The target was an AbrB family transcriptional regulator from Bacillota, possibly a single domain of it. Its site combined a helix bearing Phe73, Ile76 and Glu79, strands bearing Val61, Phe63 and Phe66, and a loop around Ile53.

Target sequence: MRSASKRMGKKGTLTIPQHLRHELGLDGGTAVDLTPTGDGGLIIQKHRPTCNICHGTYEVVTFKGFQICRECFLGIREEVEQLD

The starting design, a 67-residue minibinder: QSELEARFAEATGMSIEEVMRLAVRLVKKARRRGRRNSPRFSRERWRNLERMVDRLVASGDFPADAS

Structure prediction before any mutation:
């Protein structure tokens, strides 16, 4: 189907049409990653936080600006138990 | 995100905050013993854990000297 046409605002704002937001799961408050394509395009995708320890993207939780995945979460607990 | 936090707590028996405090304790004890890695974490991942802990301590919310 047709792409949407929108004008960039003076302060660099762009409102993504509601039908695209719903179709892509980009509800209000959803963080996105913006990747230029090198030919004048821009890719907008849901943000995928990465674990601060392993850089993985599976089951990553953000807490006060820190990101940790479940695997590293469990690894910390196990290592503490071994130190006692 | 809060649903994933709940799953983490259920699977681990600890909140994210509690695990962050344990991470600070772990790195502090390991540094006292001269450890630079562990079987659970490669050297690269251990270094990343140490940097995360240093940031946690620097934030002021997770003091390194808590017992």
């Amino acid at each position: 189907m047709r792409s949407a046409s929108k004008r960039m605002g003076k302060k660099g704002t762009l409102t993504i049409p509601q039908h695209l937001r719903h179709e892509l799961g980009l509800d209000g408050g959803t963080a996105v990653d913006l990747t230029p394509t090198g030919d004048g395009g821009l890719i907008i995708q849901k943000h995928r936080p990465t674990c601060n320890i392993c850089h993985g993207t599976y089951e990553v939780v953000t807490f006060k600006g820190f990101q940790i995945c479940r695997e590293c979460f469990l690894g910390i607990r196990e290592e503490v138990e071994q130190l006692d | 995100q809060s649903e994933l936090e709940a799953r983490f707590a259920e699977a681990t028996g600890m909140s994210i905050e509690e695990v962050m405090r344990l991470a600070v304790r772990l790195v502090k004890k390991a540094r006292r013993r001269g450890r630079r890695n562990s079987p659970r974490f490669s050297r690269e991942r251990w270094r990343n854990l140490e940097r995360m802990v240093d940031r946690l301590v620097a934030s002021g919310d997770f003091p390194a000297d808590a017992s």

Nothing was measured at the bench: structures and effects on binding were all computed. Each candidate was made from the best design so far, the incumbent, and mutations always refer to the binder.

## Candidate 1

F8H+L22P+F41L+R55K replaced two aromatic rings: binder Phe8 lay against target Val61 and Phe73, and binder Phe41 against target Ile53 and Ile76. By the prediction, the set may have rendered the binder less potent than the start. The new His8 kept its packing, but Leu41 only grazed the target. That loss, or helix strain from proline, probably contributed.

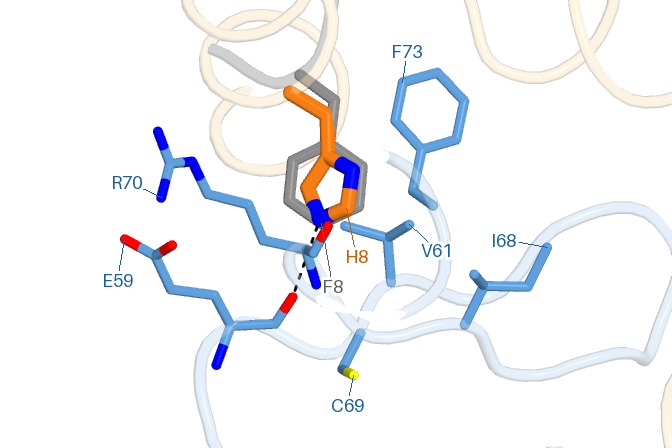
F8H near target Val61 and Phe73, with the old side chain gray, the new one orange and target residues blue. Here and below, any dashes link polar atoms that lie close in one sampled model; some don't hold up in repeat predictions, and the text doesn't count them.

## Candidate 2

L4Y+S38E+N48L changed a leucine resting on target Val61 and residues hydrogen-bonded to target Glu79 and the Ile53 backbone. The thing to know is that it weakened the predicted interaction. No reliable pose emerged, so lost hydrogen bonds and repulsion from target Glu79 remained conjectures.

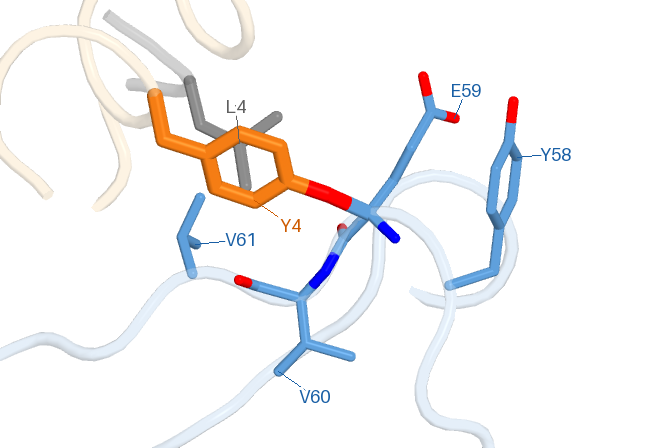
L4Y beside target Glu59, Val60 and Val61.

## Candidate 3

Before A11E+T12A+L22N+R40S, binder Ala11 hardly reached target Arg70, while the other three touched target Phe73, Val80 and Glu78, respectively. Basically, the set pushed predicted binding upward and became the incumbent. Binder Glu11 formed a salt bridge with target Arg70, and binder Ser40 added a hydrogen bond to target Glu79. These may have outweighed the lost salt bridge to target Glu78.

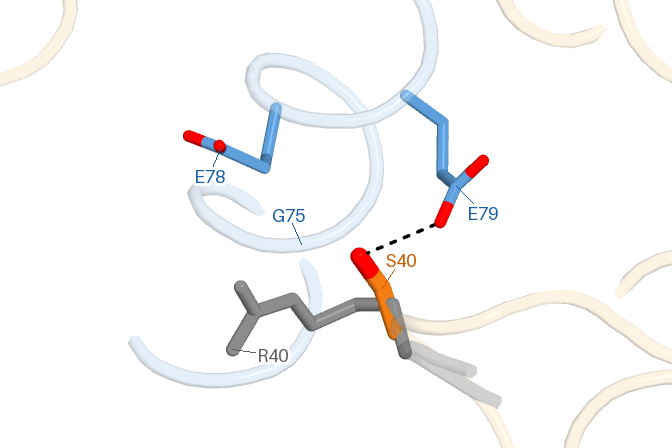
R40S beside target Gly75, Glu78 and Glu79.

## Candidate 4

I16P+N48D+L49R altered an isoleucine nestled among target Val61, Phe63 and Phe73, and two residues covering target Ile53. With these present, the binder's modelled hold loosened greatly, and its placement became uncertain. Proline may have distorted the second helix, and two charges probably suited the greasy patch poorly.

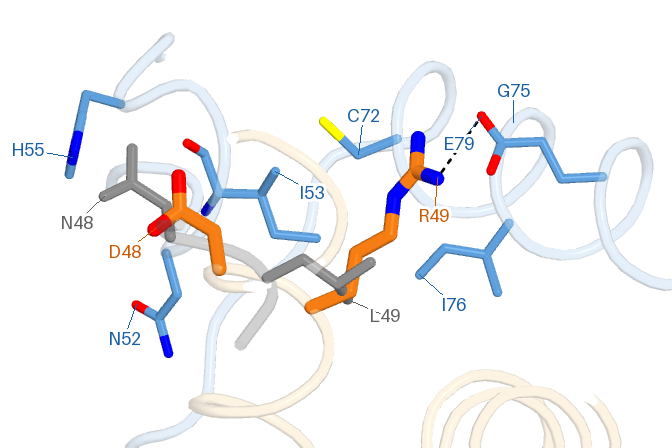
L49R and N48D near target Ile53 and Ile76.

## Candidate 5

F8L+S38V+L56M changed the ring on target Phe73, the serine bonded to target Glu79 and the leucine on target Phe66. As computed, it may have made the binder more potent, and it was carried forward. Binder Leu8 still covered target Val61 and Phe73, and binder Val38 met target Glu79 without a hydrogen bond. Nonpolar packing apparently sufficed, though the contacts did not clearly explain the gain.

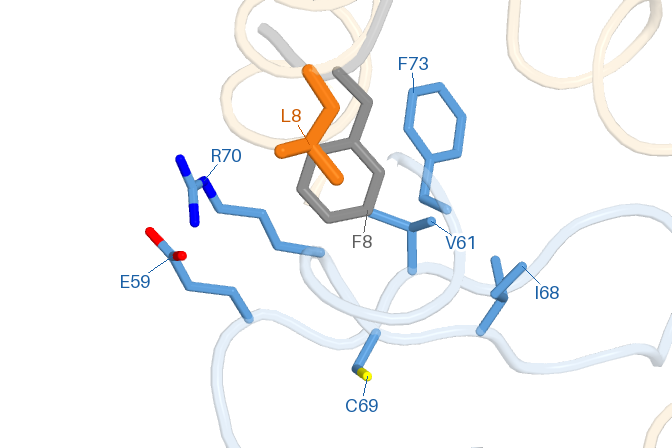
F8L beside target Val61, Arg70 and Phe73.

## Candidate 6

A12V+N22F+P39I+M56L enlarged residues touching target Phe73 and Val80, replaced a proline skimming target Glu79, and restored leucine at target Phe66. The main point is that it sharply weakened the predicted interaction. Yet binder Val12 gained packing on target Leu74 and Arg77. Although binder Glu11 left target Leu74, the contacts offered little explanation for so large a drop.

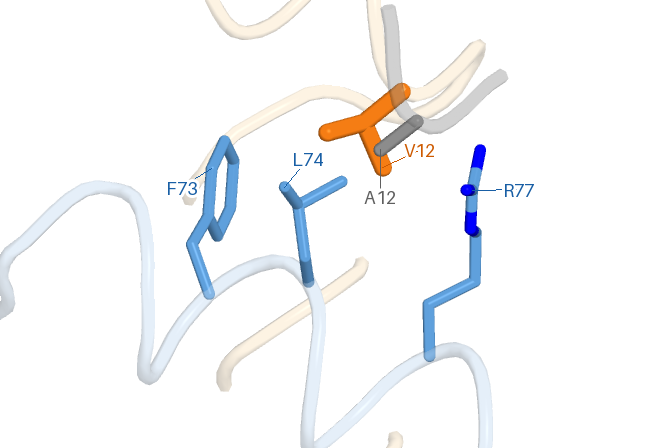
A12V beside target Phe73, Leu74 and Arg77.

## Candidate 7

Q1D+L26Y+F41K+F62W changed residues touching target Val61, Glu79, Ile76 and Phe63, respectively. In essence, it drove predicted binding far downward. Binder Tyr26 gained a hydrogen bond to target Glu79, but binder Asp1 and Lys41 made no lasting contact. A charged lysine was probably a poor substitute for a ring wedged between the target's loop and helix.

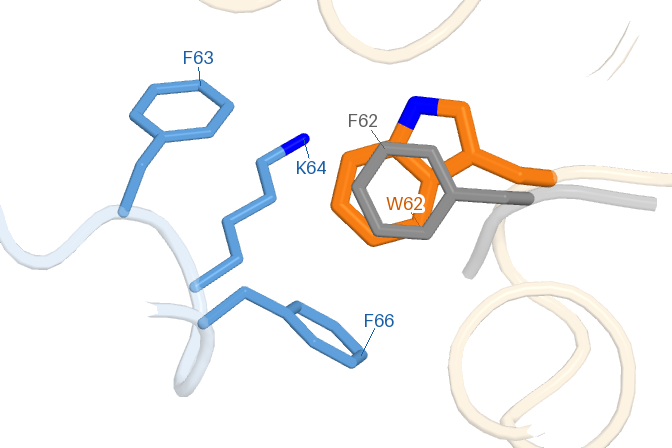
F62W beside target Phe63, Lys64 and Phe66.

## Candidate 8

E17L+F41L+M56Y replaced that same ring, along with residues on target Phe63 and Phe66. Given these mutations, the binder's hold was expected to loosen. Binder Tyr56 reached both target rings, but binder Leu41 found no steady partner, suggesting that leucine was too short to fill the space.

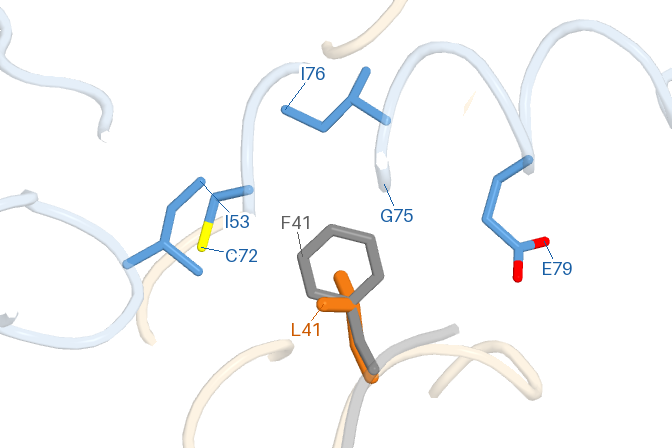
F41L near target Ile53, Cys72 and Ile76.

## Candidate 9

R45K+M56L+D61V changed residues resting on target Ile53, Phe66 and Lys64. By prediction, it may have left the binder about as potent as the incumbent, which stayed. Binder Lys45 paired with target Glu71, and the new valine reached target Phe63. Binder Phe62 lost some packing, perhaps cancelling those gains.

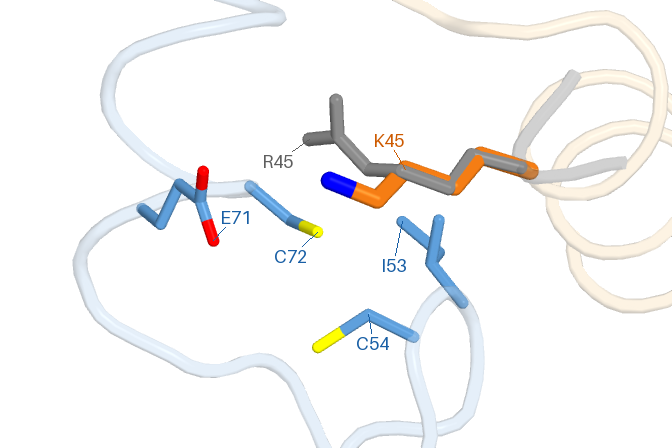
R45K beside target Ile53, Cys54 and Glu71.

## Candidate 10

L26K+S40L+N48V+R55W altered two residues on target Glu79, one bonded to the target's Ile53 backbone and one on target Phe66. What mattered was that it greatly weakened the modelled interaction. Binder Leu40 fell out of steady contact, and binder Val48 kept only packing. Neither side chain could form hydrogen bonds, a plausible part of the cost.

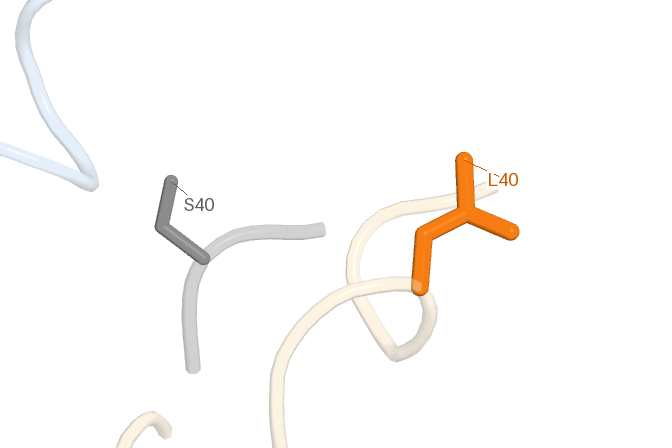
S40L, with the old binder laid onto the new pose and no target residue near enough to draw.

## Candidate 11

Q1W+S15V+I16T changed a glutamine bonded to target Thr62, a serine brushing target Phe73 and the isoleucine spanning target Val61, Phe63 and Phe73. Put simply, predicted binding went steeply downward. Binder Thr16 retained only target Phe63, and the binder's first helix lost contacts too. The smaller, polar threonine probably underfilled this hydrophobic patch.

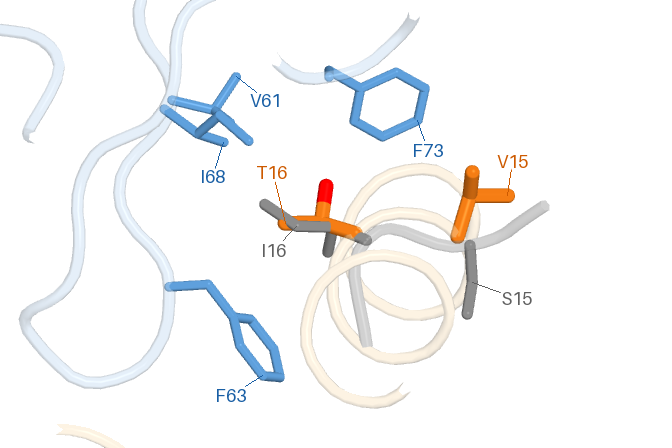
I16T and S15V near target Val61, Phe63 and Phe73.

## Candidate 12

L4E+R21N+K29Q+R55L replaced residues on target Val61, Leu83 and Phe66, plus an arginine near the similarly charged target Lys64. With the set in place, the predicted grip held roughly steady, and the incumbent remained. Binder Glu4 scarcely touched the target, while the charge clash disappeared, possibly an even trade.

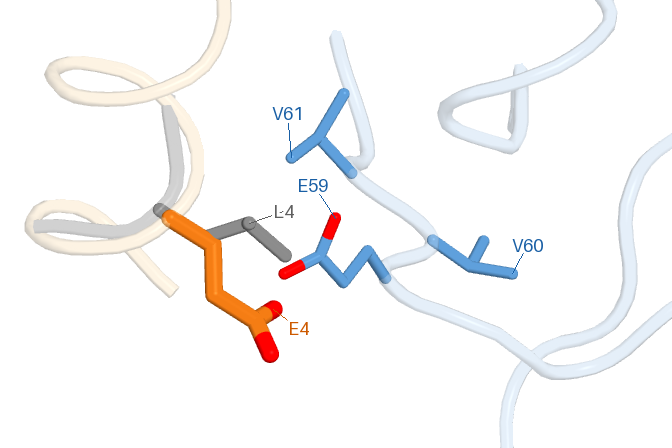
L4E beside target Glu59, Val60 and Val61.

## Candidate 13

R7H+M52T+R55L+D61Y changed an arginine paired with target Glu59, a methionine on target Asn52 and Ile53, and residues on target Phe66 and Lys64. As modelled, it may have rendered the binder less potent. Binder His7 lost the salt bridge and binder Thr52 made only glancing contact, so lost reach was a likely factor.

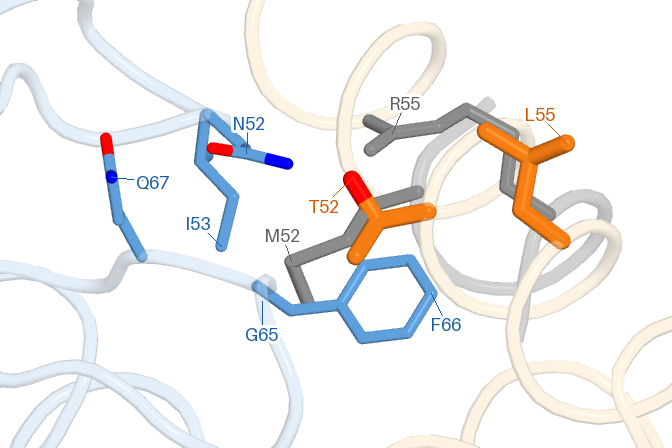
M52T and R55L near target Asn52, Ile53 and Phe66.

## Candidate 14

E5A+V19G+M56L+D61V trimmed a glutamate grazing target Val61 and a valine on target Phe73 and Ile76, and revisited the residues facing target Phe66 and Lys64. The thing to note is that it strengthened the predicted interaction, giving a new incumbent. Binder Ala5 settled on target Val61 and binder Met14 on target Phe73, while binder Gly19 hardly made contact. Since M56L+D61V also appeared in the neutral ninth candidate, the smaller residues may have helped by allowing closer seating, though neither was tested alone.

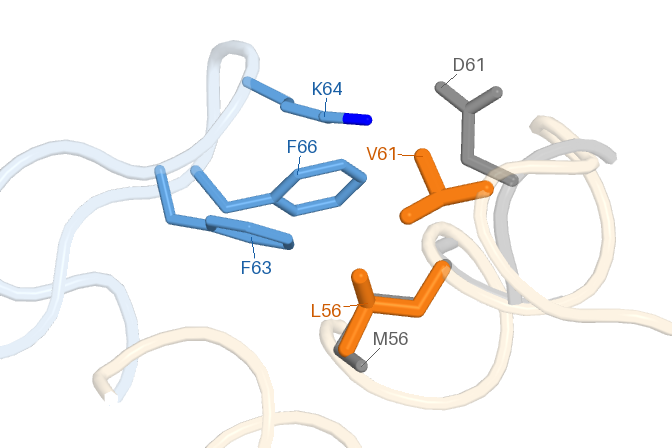
D61V and M56L beside target Phe63, Lys64 and Phe66.

## Candidate 15

L8A+A12L+G19F+M20I changed three residues around target Phe73 and a methionine on target Phe63 and Ile68. Basically, it pushed computed binding downward. The pose shifted, binder Ala8 and Ile20 lost steady contact, and the salt bridge to target Arg70 broke. Added bulk at binder positions 12 and 19 may have displaced the helices.

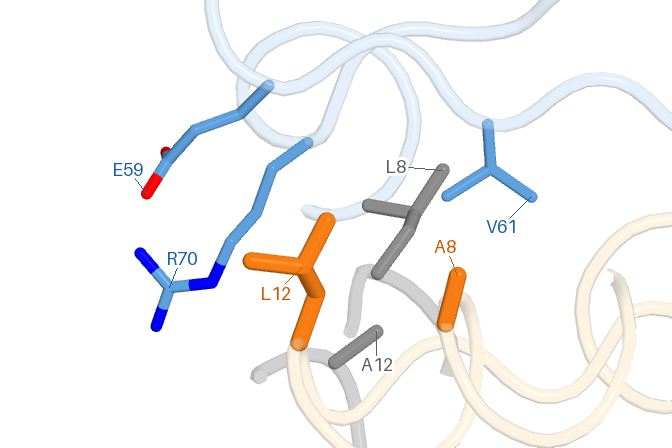
A12L and L8A near target Glu59, Val61 and Arg70, with the old binder laid onto the new pose.

## Candidate 16

L26F+P39D+L56K+S59R replaced a leucine lying along target Ile76, Val80 and Leu83, a proline near target Glu79, and two residues by target Phe66. Once these were present, the predicted hold loosened severely. No dependable pose was found, but crowding, acid repulsion and charges beside a hydrophobic patch were possible causes.

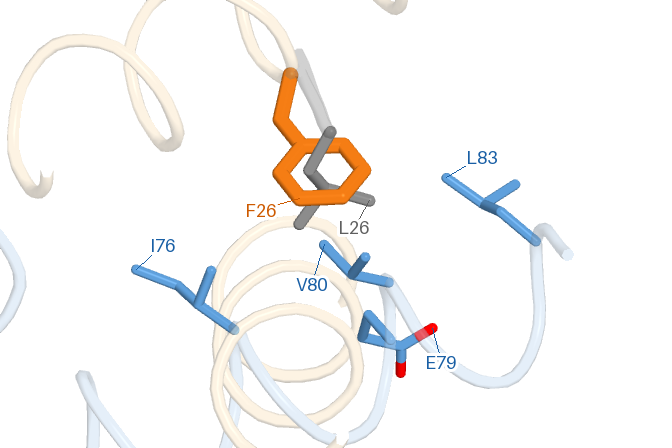
L26F near target Ile76, Glu79, Val80 and Leu83, with the variant laid onto the earlier design's pose.

## The design and its lessons

Candidate 14 was the overall best, predicted to bind far better than the start. It carried E5A+F8L+A11E+T12A+V19G+L22N+S38V+R40S+D61V, with position 56 back at leucine.

Final sequence: QSELAARLAEEAGMSIEEGMRNAVRLVKKARRRGRRNVPSFSRERWRNLERMVDRLVASGVFPADAS

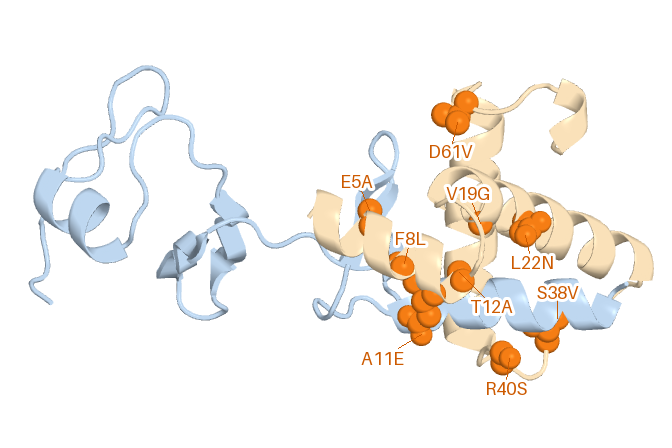
The final complex, with the target pale blue, the binder pale orange and side chains differing from the start as orange spheres.

The predictions favored closely fitted hydrophobic side chains: binder Leu8 and Ile16 over target Val61 and Phe73, binder Phe41 and Leu49 between target Ile53 and Ile76, binder Leu26 along the target helix, and leucine or methionine at binder position 56 against target Phe66. Around these, they favored polar partners: binder Glu11 for target Arg70, binder Ser40 for target Glu79, and binder Asn48 for the target's Ile53 backbone. Small residues suited binder positions 5, 12 and 19.

Predicted binding fell in every candidate that replaced binder Ile16, Leu26, Phe41 or Asn48, enlarged Ala12, put proline in a helix, or placed a charge at position 49 or 56. These were the changes to avoid, although each came with other mutations and its individual cost remained an inference.